User: The target is a DUF424 family protein from Candidatus Thermoplasmatota, and the binder is a nanobody; each chain is numbered sequentially.
Target sequence: MNQEGGDTVSQAKKICIKMYVVGNEIMVAACDAELVGKTLKDGDINFKVSKDFYYDIQGDMKMLEEHLQKATIANLVGERCVKCGVEMGLIMEENILIIDGVPHAQFALMI
Starting nanobody, the first template: DVQLQASGGGSVQAGGSLRLSCVASQNILFSNPMGWYRQVPGSQRERVALIGIALTAIAGSVEGRFTISRDNAKNSIYLQMNNLKPEDSAVYYCRALVGRYYWGQGTQVTVSS

Structure prediction before any mutation:
Amino acid sequence: MNQEGGDTVSQAKKICIKMYVVGNEIMVAACDAELVGKTLKDGDINFKVSKDFYYDIQGDMKMLEEHLQKATIANLVGERCVKCGVEMGLIMEENILIIDGVPHAQFALMI
Amino acid sequence: DVQLQASGGGSVQAGGSLRLSCVASQNILFSNPMGWYRQVPGSQRERVALIGIALTAIAGSVEGRFTISRDNAKNSIYLQMNNLKPEDSAVYYCRALVGRYYWGQGTQVTVSS
Repeated sequence: MNQEGGDTVSQAKKICIKMYVVGNEIMVAACDAELVGKTLKDGDINFKVSKDFYYDIQGDMKMLEEHLQKATIANLVGERCVKCGVEMGLIMEENILIIDGVPHAQFALMI
Repeated sequence: DVQLQASGGGSVQAGGSLRLSCVASQNILFSNPMGWYRQVPGSQRERVALIGIALTAIAGSVEGRFTISRDNAKNSIYLQMNNLKPEDSAVYYCRALVGRYYWGQGTQVTVSS
């Protein structure tokens, strides 16, 4: 059994992903895994990180990138998921909403 | 581009009701939050209400009087405004986020004493 004497970052932090195919659209809903099931509240904003919407599989950031490459629409919650969208050039930073300290962003491709 | 068409404004006496509608040119309600904002001359637009799959919001100043709803089949959101007060007079704007913010044309609401 490995000793846990400190915080290590040797394992990839997990995210939750659910993919939806509706007609010609591919939507990816993704959130940082620790957020699943939480309700984020910020003033009058109520944001429910529901398992039914965000969770089909659990994966790492590489898996998220692969899903986002296919996505025509995405709904991202959490610092890691949103940062991934920003780094891929899919999310503009000015369009990030901060809710209870948690970033949320969406994109849709214009075709 | 996404086009948003807001309607339903008008003049009403205090205590009256109006229902605003906003129709999107394409089906975006499934995956994107939309909302209502209002502006009086000389002020910034203020958020009145938001609706999305995961997100809802209603400004404290209108809570209990205004209700936001959506109809996915009609690509529309609505703002039911009850018990209107003169301070609710403003131009009301519909907004959607689809990669960027898209604004509808405003619809004037005027509430007289």
Every structure and every binding result discussed here is computed, and none has been measured. The first mutant carries P33L in CDR1 and Y102F in CDR3. What did the old residues do, and what happens?

Reply: In the template, Pro33 packs against the target's Gln106, while Tyr102 only grazes Met110. Computed binding goes up, so both substitutions are carried forward. Leu33 makes only light contact with the target's Leu97 and Gln106, and Phe102 has no lasting contact. The clearer gains are nearby in CDR1, where Leu29 now packs on Val22 and Phe30 on Tyr20. Perhaps losing the rigid proline lets the loop settle better, but the two substitutions can't be separated.

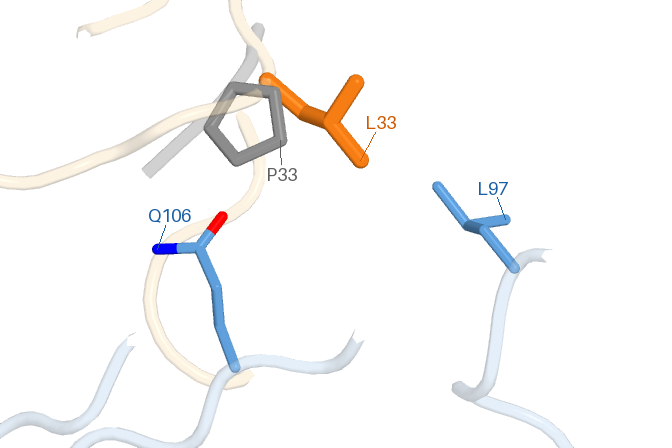
Close-up of P33L, with the old proline gray, the new leucine orange and the target's Leu97 and Gln106 blue. These views use one predicted model apiece and draw its polar contacts as dashes; only those that persist from model to model count as bonds in the text.

User: Next come A57R in CDR2 and R100L in CDR3. What is at stake?

Reply: Ala57 packs on the target's Asp44 and Ile45; Arg100 has no steady contact with the target. The pair is predicted to be strongly damaging, and the template stays. The model finds no dependable placement for this mutant, so its new contacts can't be read. Arginine's charge might have suited Asp44, but its size is a likely problem where a small alanine sat snugly.

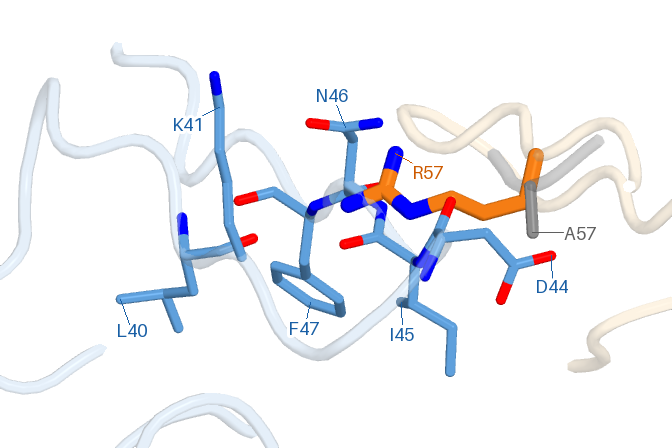
Close-up of A57R laid onto the template's pose, near the target's Asp44, Ile45 and Phe47.

User: What about L29F in CDR1 with a gentler change at the same CDR2 position, A57S?

Reply: Leu29 packs on Val22, and Ala57 is still against Asp44 and Ile45. This mutant is expected to be a weaker binder, so neither substitution is kept. Ser57 retains both of alanine's contacts and adds a hydrogen bond to Asp44, yet Phe29 loses its steady hold on the target. The lost CDR1 contact may outweigh the added bond, though the pair leaves that unproven.

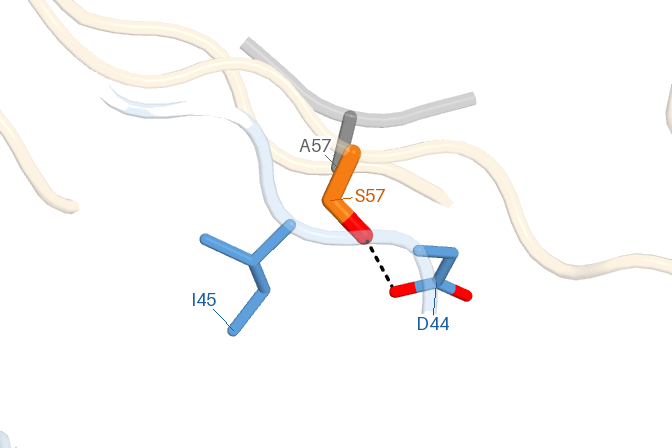
Close-up of A57S beside the target's Asp44 and Ile45.

User: Suppose position 57 becomes aromatic, A57F, together with L97Y in CDR3?

Reply: Ala57 has the same two neighbors, Asp44 and Ile45, and the binder's Leu97 lightly touches Gln106. Predicted binding is greatly reduced, and the template is unchanged. No trustworthy pose emerges. Both new side chains are large aromatics, so crowding is a plausible cause, but either could be responsible.

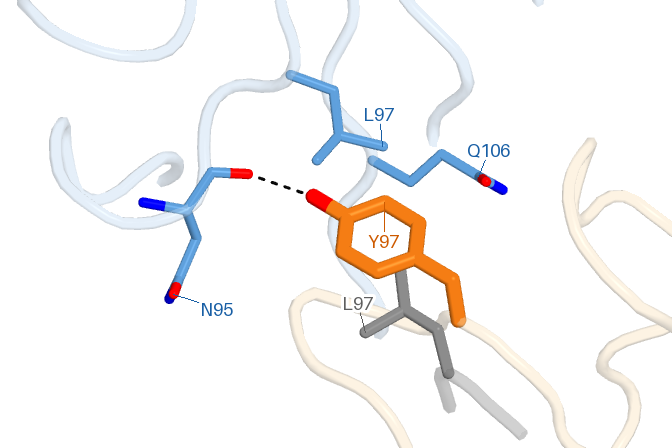
Close-up of L97Y near the target's Asn95, Leu97 and Gln106.

User: Now a single substitution in CDR1, N27Y. Does Asn27 matter?

Reply: It makes only slight contact with the target's Glu25. Even so, N27Y is predicted to weaken binding, and it is dropped. Tyr27 gains no steady contact, and elsewhere in the loop Asn32 loses its backbone hydrogen bond to Gln106. The bulkier ring may disturb CDR1 indirectly.

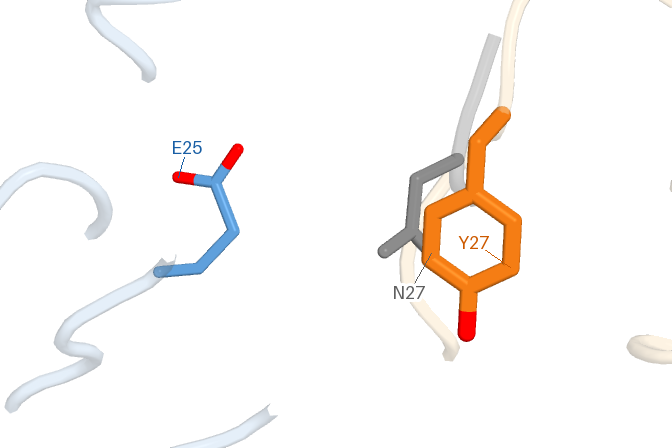
Close-up of N27Y near the target's Glu25.

User: And F30P in CDR1 with R100Y in CDR3?

Reply: Phe30 is busy: it packs on Tyr20, Val22, Met27 and Ile73, and its backbone hydrogen-bonds to Gln106. Arg100 still touches nothing steadily. Computed binding goes down sharply, so the template remains. The mutant has no reliable pose to inspect. Proline lacks both the aromatic ring and the backbone N–H, which makes F30P a reasonable suspect, though R100Y came with it.

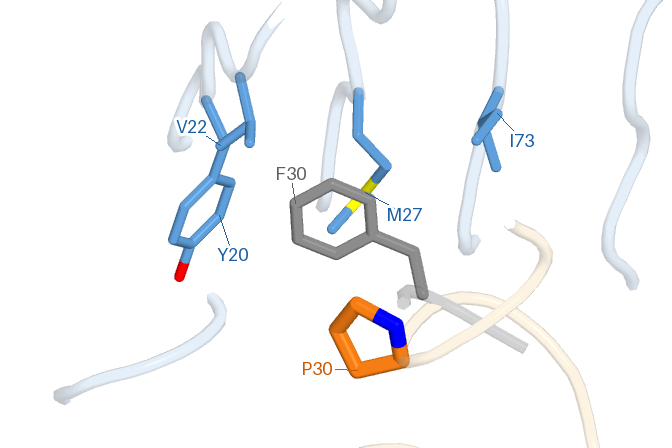
Close-up of F30P laid onto the template's pose, with the target's Tyr20, Val22, Met27 and Ile73.

User: What if Asn32, also in CDR1, becomes greasy through N32L alone?

Reply: Asn32 hydrogen-bonds to His104, and its backbone does the same with Gln106. The mutant is expected to be a weaker binder and is set aside. Leu32 keeps the backbone bond and packs on Gln106, but the bond to His104 is gone. Leucine has no polar group to replace it, which probably explains the loss.

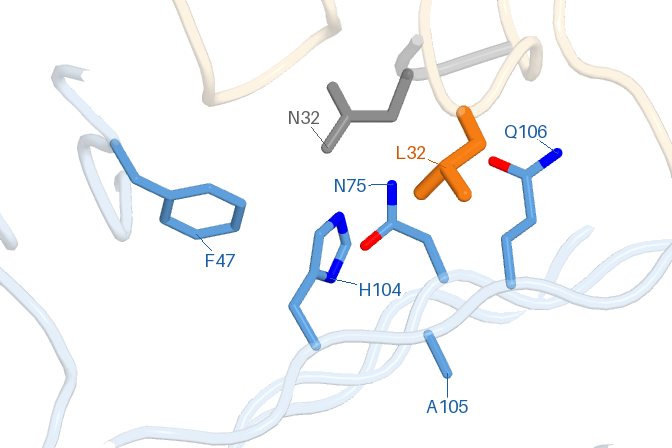
Close-up of N32L near the target's His104 and Gln106.

User: Two neighbors in CDR2 change next: A54F and L55I.

Reply: Ala54 packs on Phe47 and pairs backbone to backbone with Lys48. Leu55 packs on Ile45 and Phe47. Together the substitutions are predicted to be severely damaging, and the template holds. The model offers no pose worth interpreting. Phenylalanine's bulk beside the paired strand may be hard to fit, but the effect of L55I can't be separated from it.

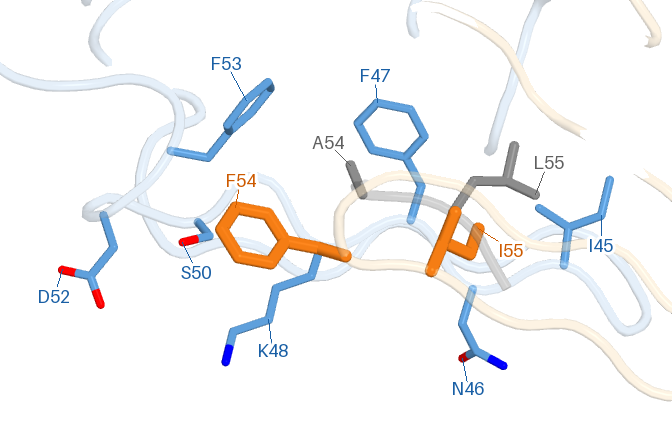
Close-up of A54F and L55I laid onto the template's pose, near the target's Ile45, Phe47 and Lys48.

User: I58V in CDR2 and R100H in CDR3 look milder. Are they?

Reply: Ile58 merely brushes Asp44, and Arg100 has no steady target contact. Yet predicted binding is much reduced, and neither substitution is retained. With no settled pose, and so little contact beforehand, the interface doesn't explain the size of the drop.

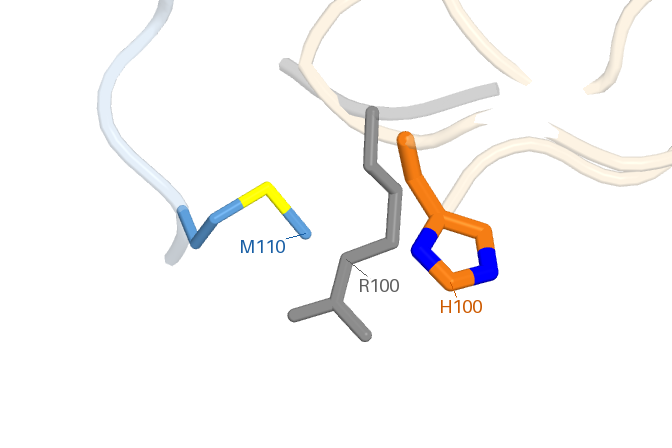
Close-up of R100H laid onto the template's pose, near the target's Met110.

User: How does N32I in CDR1 fare alongside L55E in CDR2?

Reply: Asn32 holds His104 and Gln106 by hydrogen bonds, while Leu55 packs on Ile45 and Phe47. This mutant is expected to be a far weaker binder, so the template carries on. Its placement is too uncertain to give contacts. A likely factor is glutamate's negative charge among hydrophobic neighbors, with isoleucine also unable to replace asparagine's polar group.

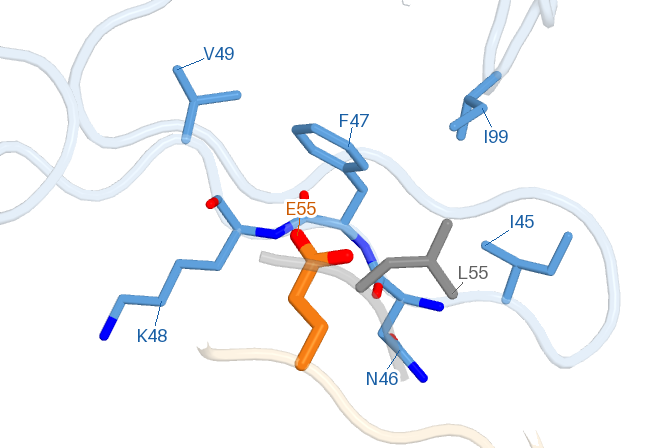
Close-up of L55E laid onto the template's pose, near the target's Ile45, Phe47 and Ile99.

User: Back to position 54, with A54T on its own?

Reply: Ala54 packs on Phe47 and shares the backbone pairing with Lys48. The substitution is predicted to strengthen binding, and Thr54 joins the template. It keeps the pairing and the Phe47 contact, and also packs on Phe53 and Tyr54 of the target. Threonine's modest extra size probably reaches these aromatics without crowding the strand.

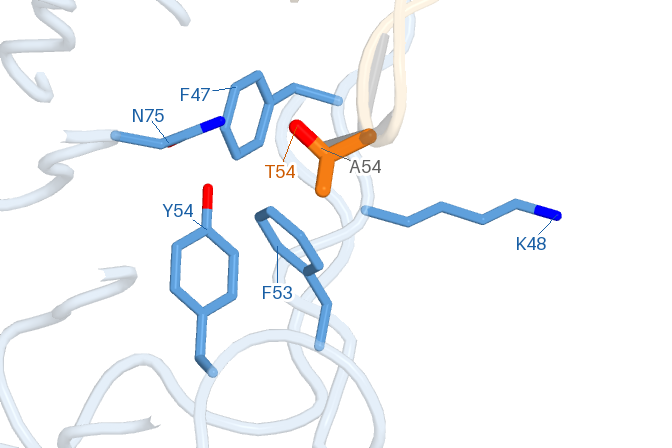
Close-up of A54T near the target's Phe47, Lys48, Phe53 and Tyr54.

User: With Thr54 in place, what do L55R in CDR2 and Y101S in CDR3 do?

Reply: Leu55 packs on Ile45 and Phe47; Tyr101 has a faint contact with Asn95. Computed binding falls steeply, and both substitutions are rejected. Again the mutant has no dependable pose. Placing a charged arginine where leucine met hydrophobic side chains is the likelier problem, although Y101S may contribute.

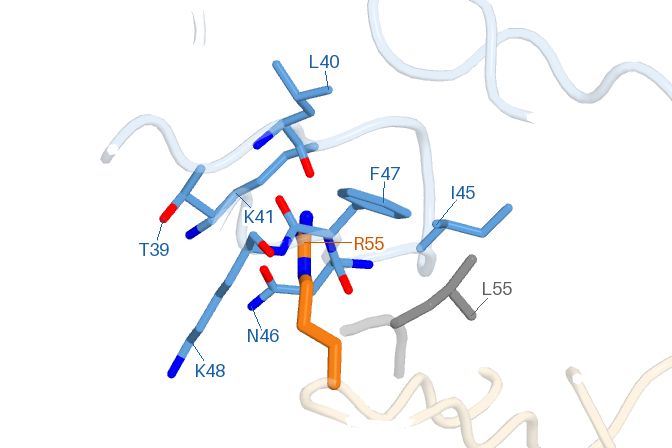
Close-up of L55R laid onto the template's pose, near the target's Ile45, Phe47 and Lys48.

User: Consider L29R in CDR1, alone.

Reply: Leu29 packs on Val22. The substitution is predicted to be highly damaging, and leucine stays. Arg29 only skims Glu25. Phe30 loses its packing on Tyr20 and Ile73 and its backbone bond to Gln106, while new contacts from Ala59 to Asp44 and Tyr101 to Asn95 don't make up for it. A charged side chain is probably a poor match for the hydrophobic spot at Val22.

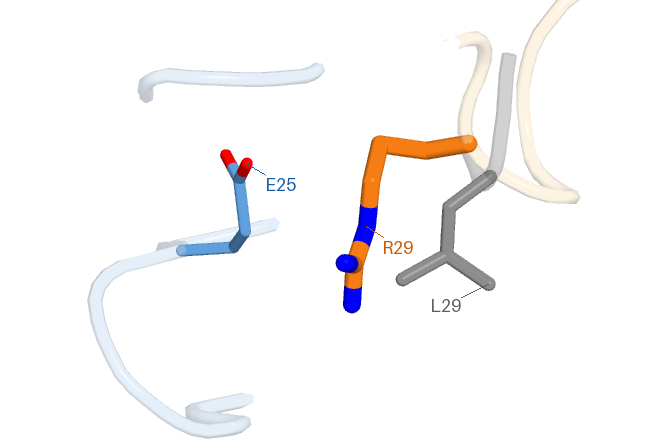
Close-up of L29R near the target's Glu25, with the old binder laid onto the new pose.

User: And L33Q in CDR1 with L55S in CDR2?

Reply: Leu33 now packs on the target's Leu97, and Leu55 on Ile45 and Phe47. The mutant is predicted to bind far more weakly, leaving the template as it was. No pose can be trusted. Both changes swap a hydrophobic side chain for a polar one, which plausibly costs packing at two places.

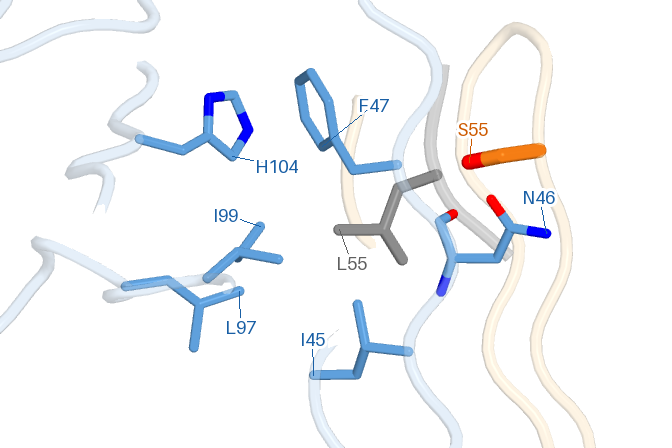
Close-up of L55S laid onto the template's pose, near the target's Ile45, Phe47 and Leu97.

User: L29F returns, this time with F102Y in CDR3. What does the model say?

Reply: Leu29 packs on Val22, and Phe102 has no steady contact. Predicted binding is improved, so Phe29 and Tyr102 enter the template, the latter restoring the starting residue. Phe29 keeps the Val22 contact here, Tyr102 lightly touches Met110, and the binder's Leu97 packs on Gln106. Phe30 gives up Tyr20. An aromatic at 29 seems to work when it stays on Val22, but F102Y may share the credit.

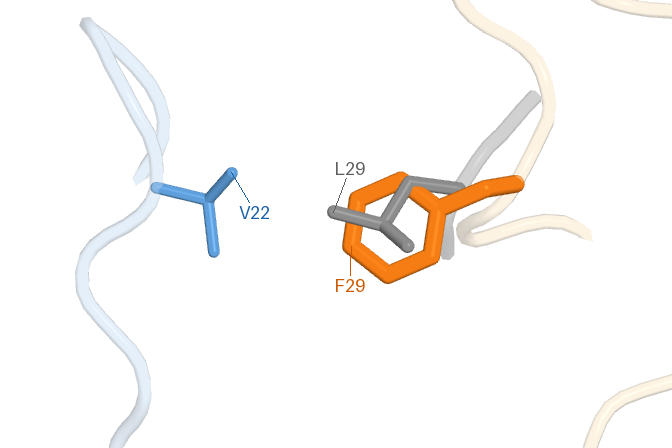
Close-up of L29F against the target's Val22.

User: What follows from I53M and L55A, both in CDR2?

Reply: Ile53 packs on the target's Phe53, and Leu55 on Ile45 and Phe47. The pair is predicted to weaken binding badly, and the template stands. Met53 still meets Phe53, but Ala55 reaches only Phe47. The whole pose shifts: Asn32 loses His104, and Thr54 loses Phe47 and Tyr54. Alanine may simply be too small to fill leucine's place, though I53M isn't ruled out.

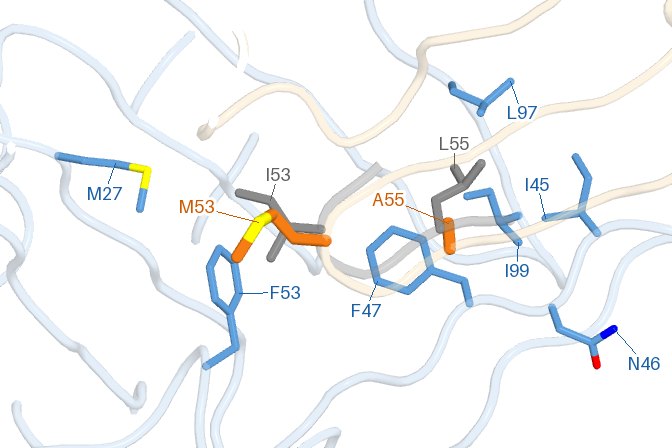
Close-up of I53M and L55A near the target's Ile45, Phe47 and Phe53.

User: Which design is best overall, then, and what does this target want from a binder?

Reply: The best is the template as it now stands, which differs from the start by L29F, P33L and A54T. Its computed binding is far better than the starting design's, with a confidently modelled interface.
Final design: DVQLQASGGGSVQAGGSLRLSCVASQNIFFSNLMGWYRQVPGSQRERVALIGITLTAIAGSVEGRFTISRDNAKNSIYLQMNNLKPEDSAVYYCRALVGRYYWGQGTQVTVSS

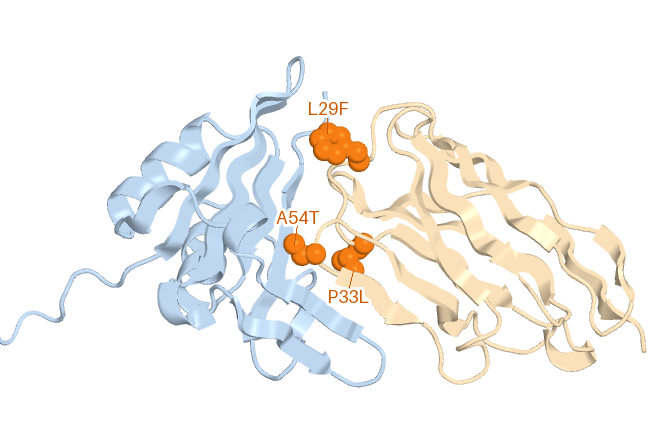
The whole final complex, with the target pale blue, the binder pale orange and the side chains that differ from the start shown as orange spheres.

The predictions favor a CDR2 that pairs with the target's strand around Asn46 and Lys48 while covering its hydrophobic side chains. Position 54 favors threonine, the clearest single gain. Position 55 appears to need leucine: isoleucine, alanine, serine, glutamate and arginine all appear in much weaker mutants, though always with a partner substitution. Position 57 seems to want something small. Arginine and phenylalanine there accompany large losses and serine a lesser one, again never alone.

In CDR1, position 29 should be hydrophobic. Arginine alone is strongly damaging, while phenylalanine appears in one weaker and one stronger mutant, so its benefit depends on context. Phe30 offers an aromatic ring and a backbone bond to Gln106, both worth keeping. Asn32 should stay polar for His104, since leucine alone weakens predicted binding. Leucine at 33 arrived in an improved mutant, but its own share is unknown.

Arg47, in the framework, forms a salt bridge with Asp44 and was never varied, so keeping it is the cautious choice. CDR3 teaches less: Arg100 lacks steady contact, yet every mutant that changes it does much worse, always with another substitution present. The main things to avoid are charge against the hydrophobic patch, bulk beside the paired strand, and the loss of asparagine's polar group at 32.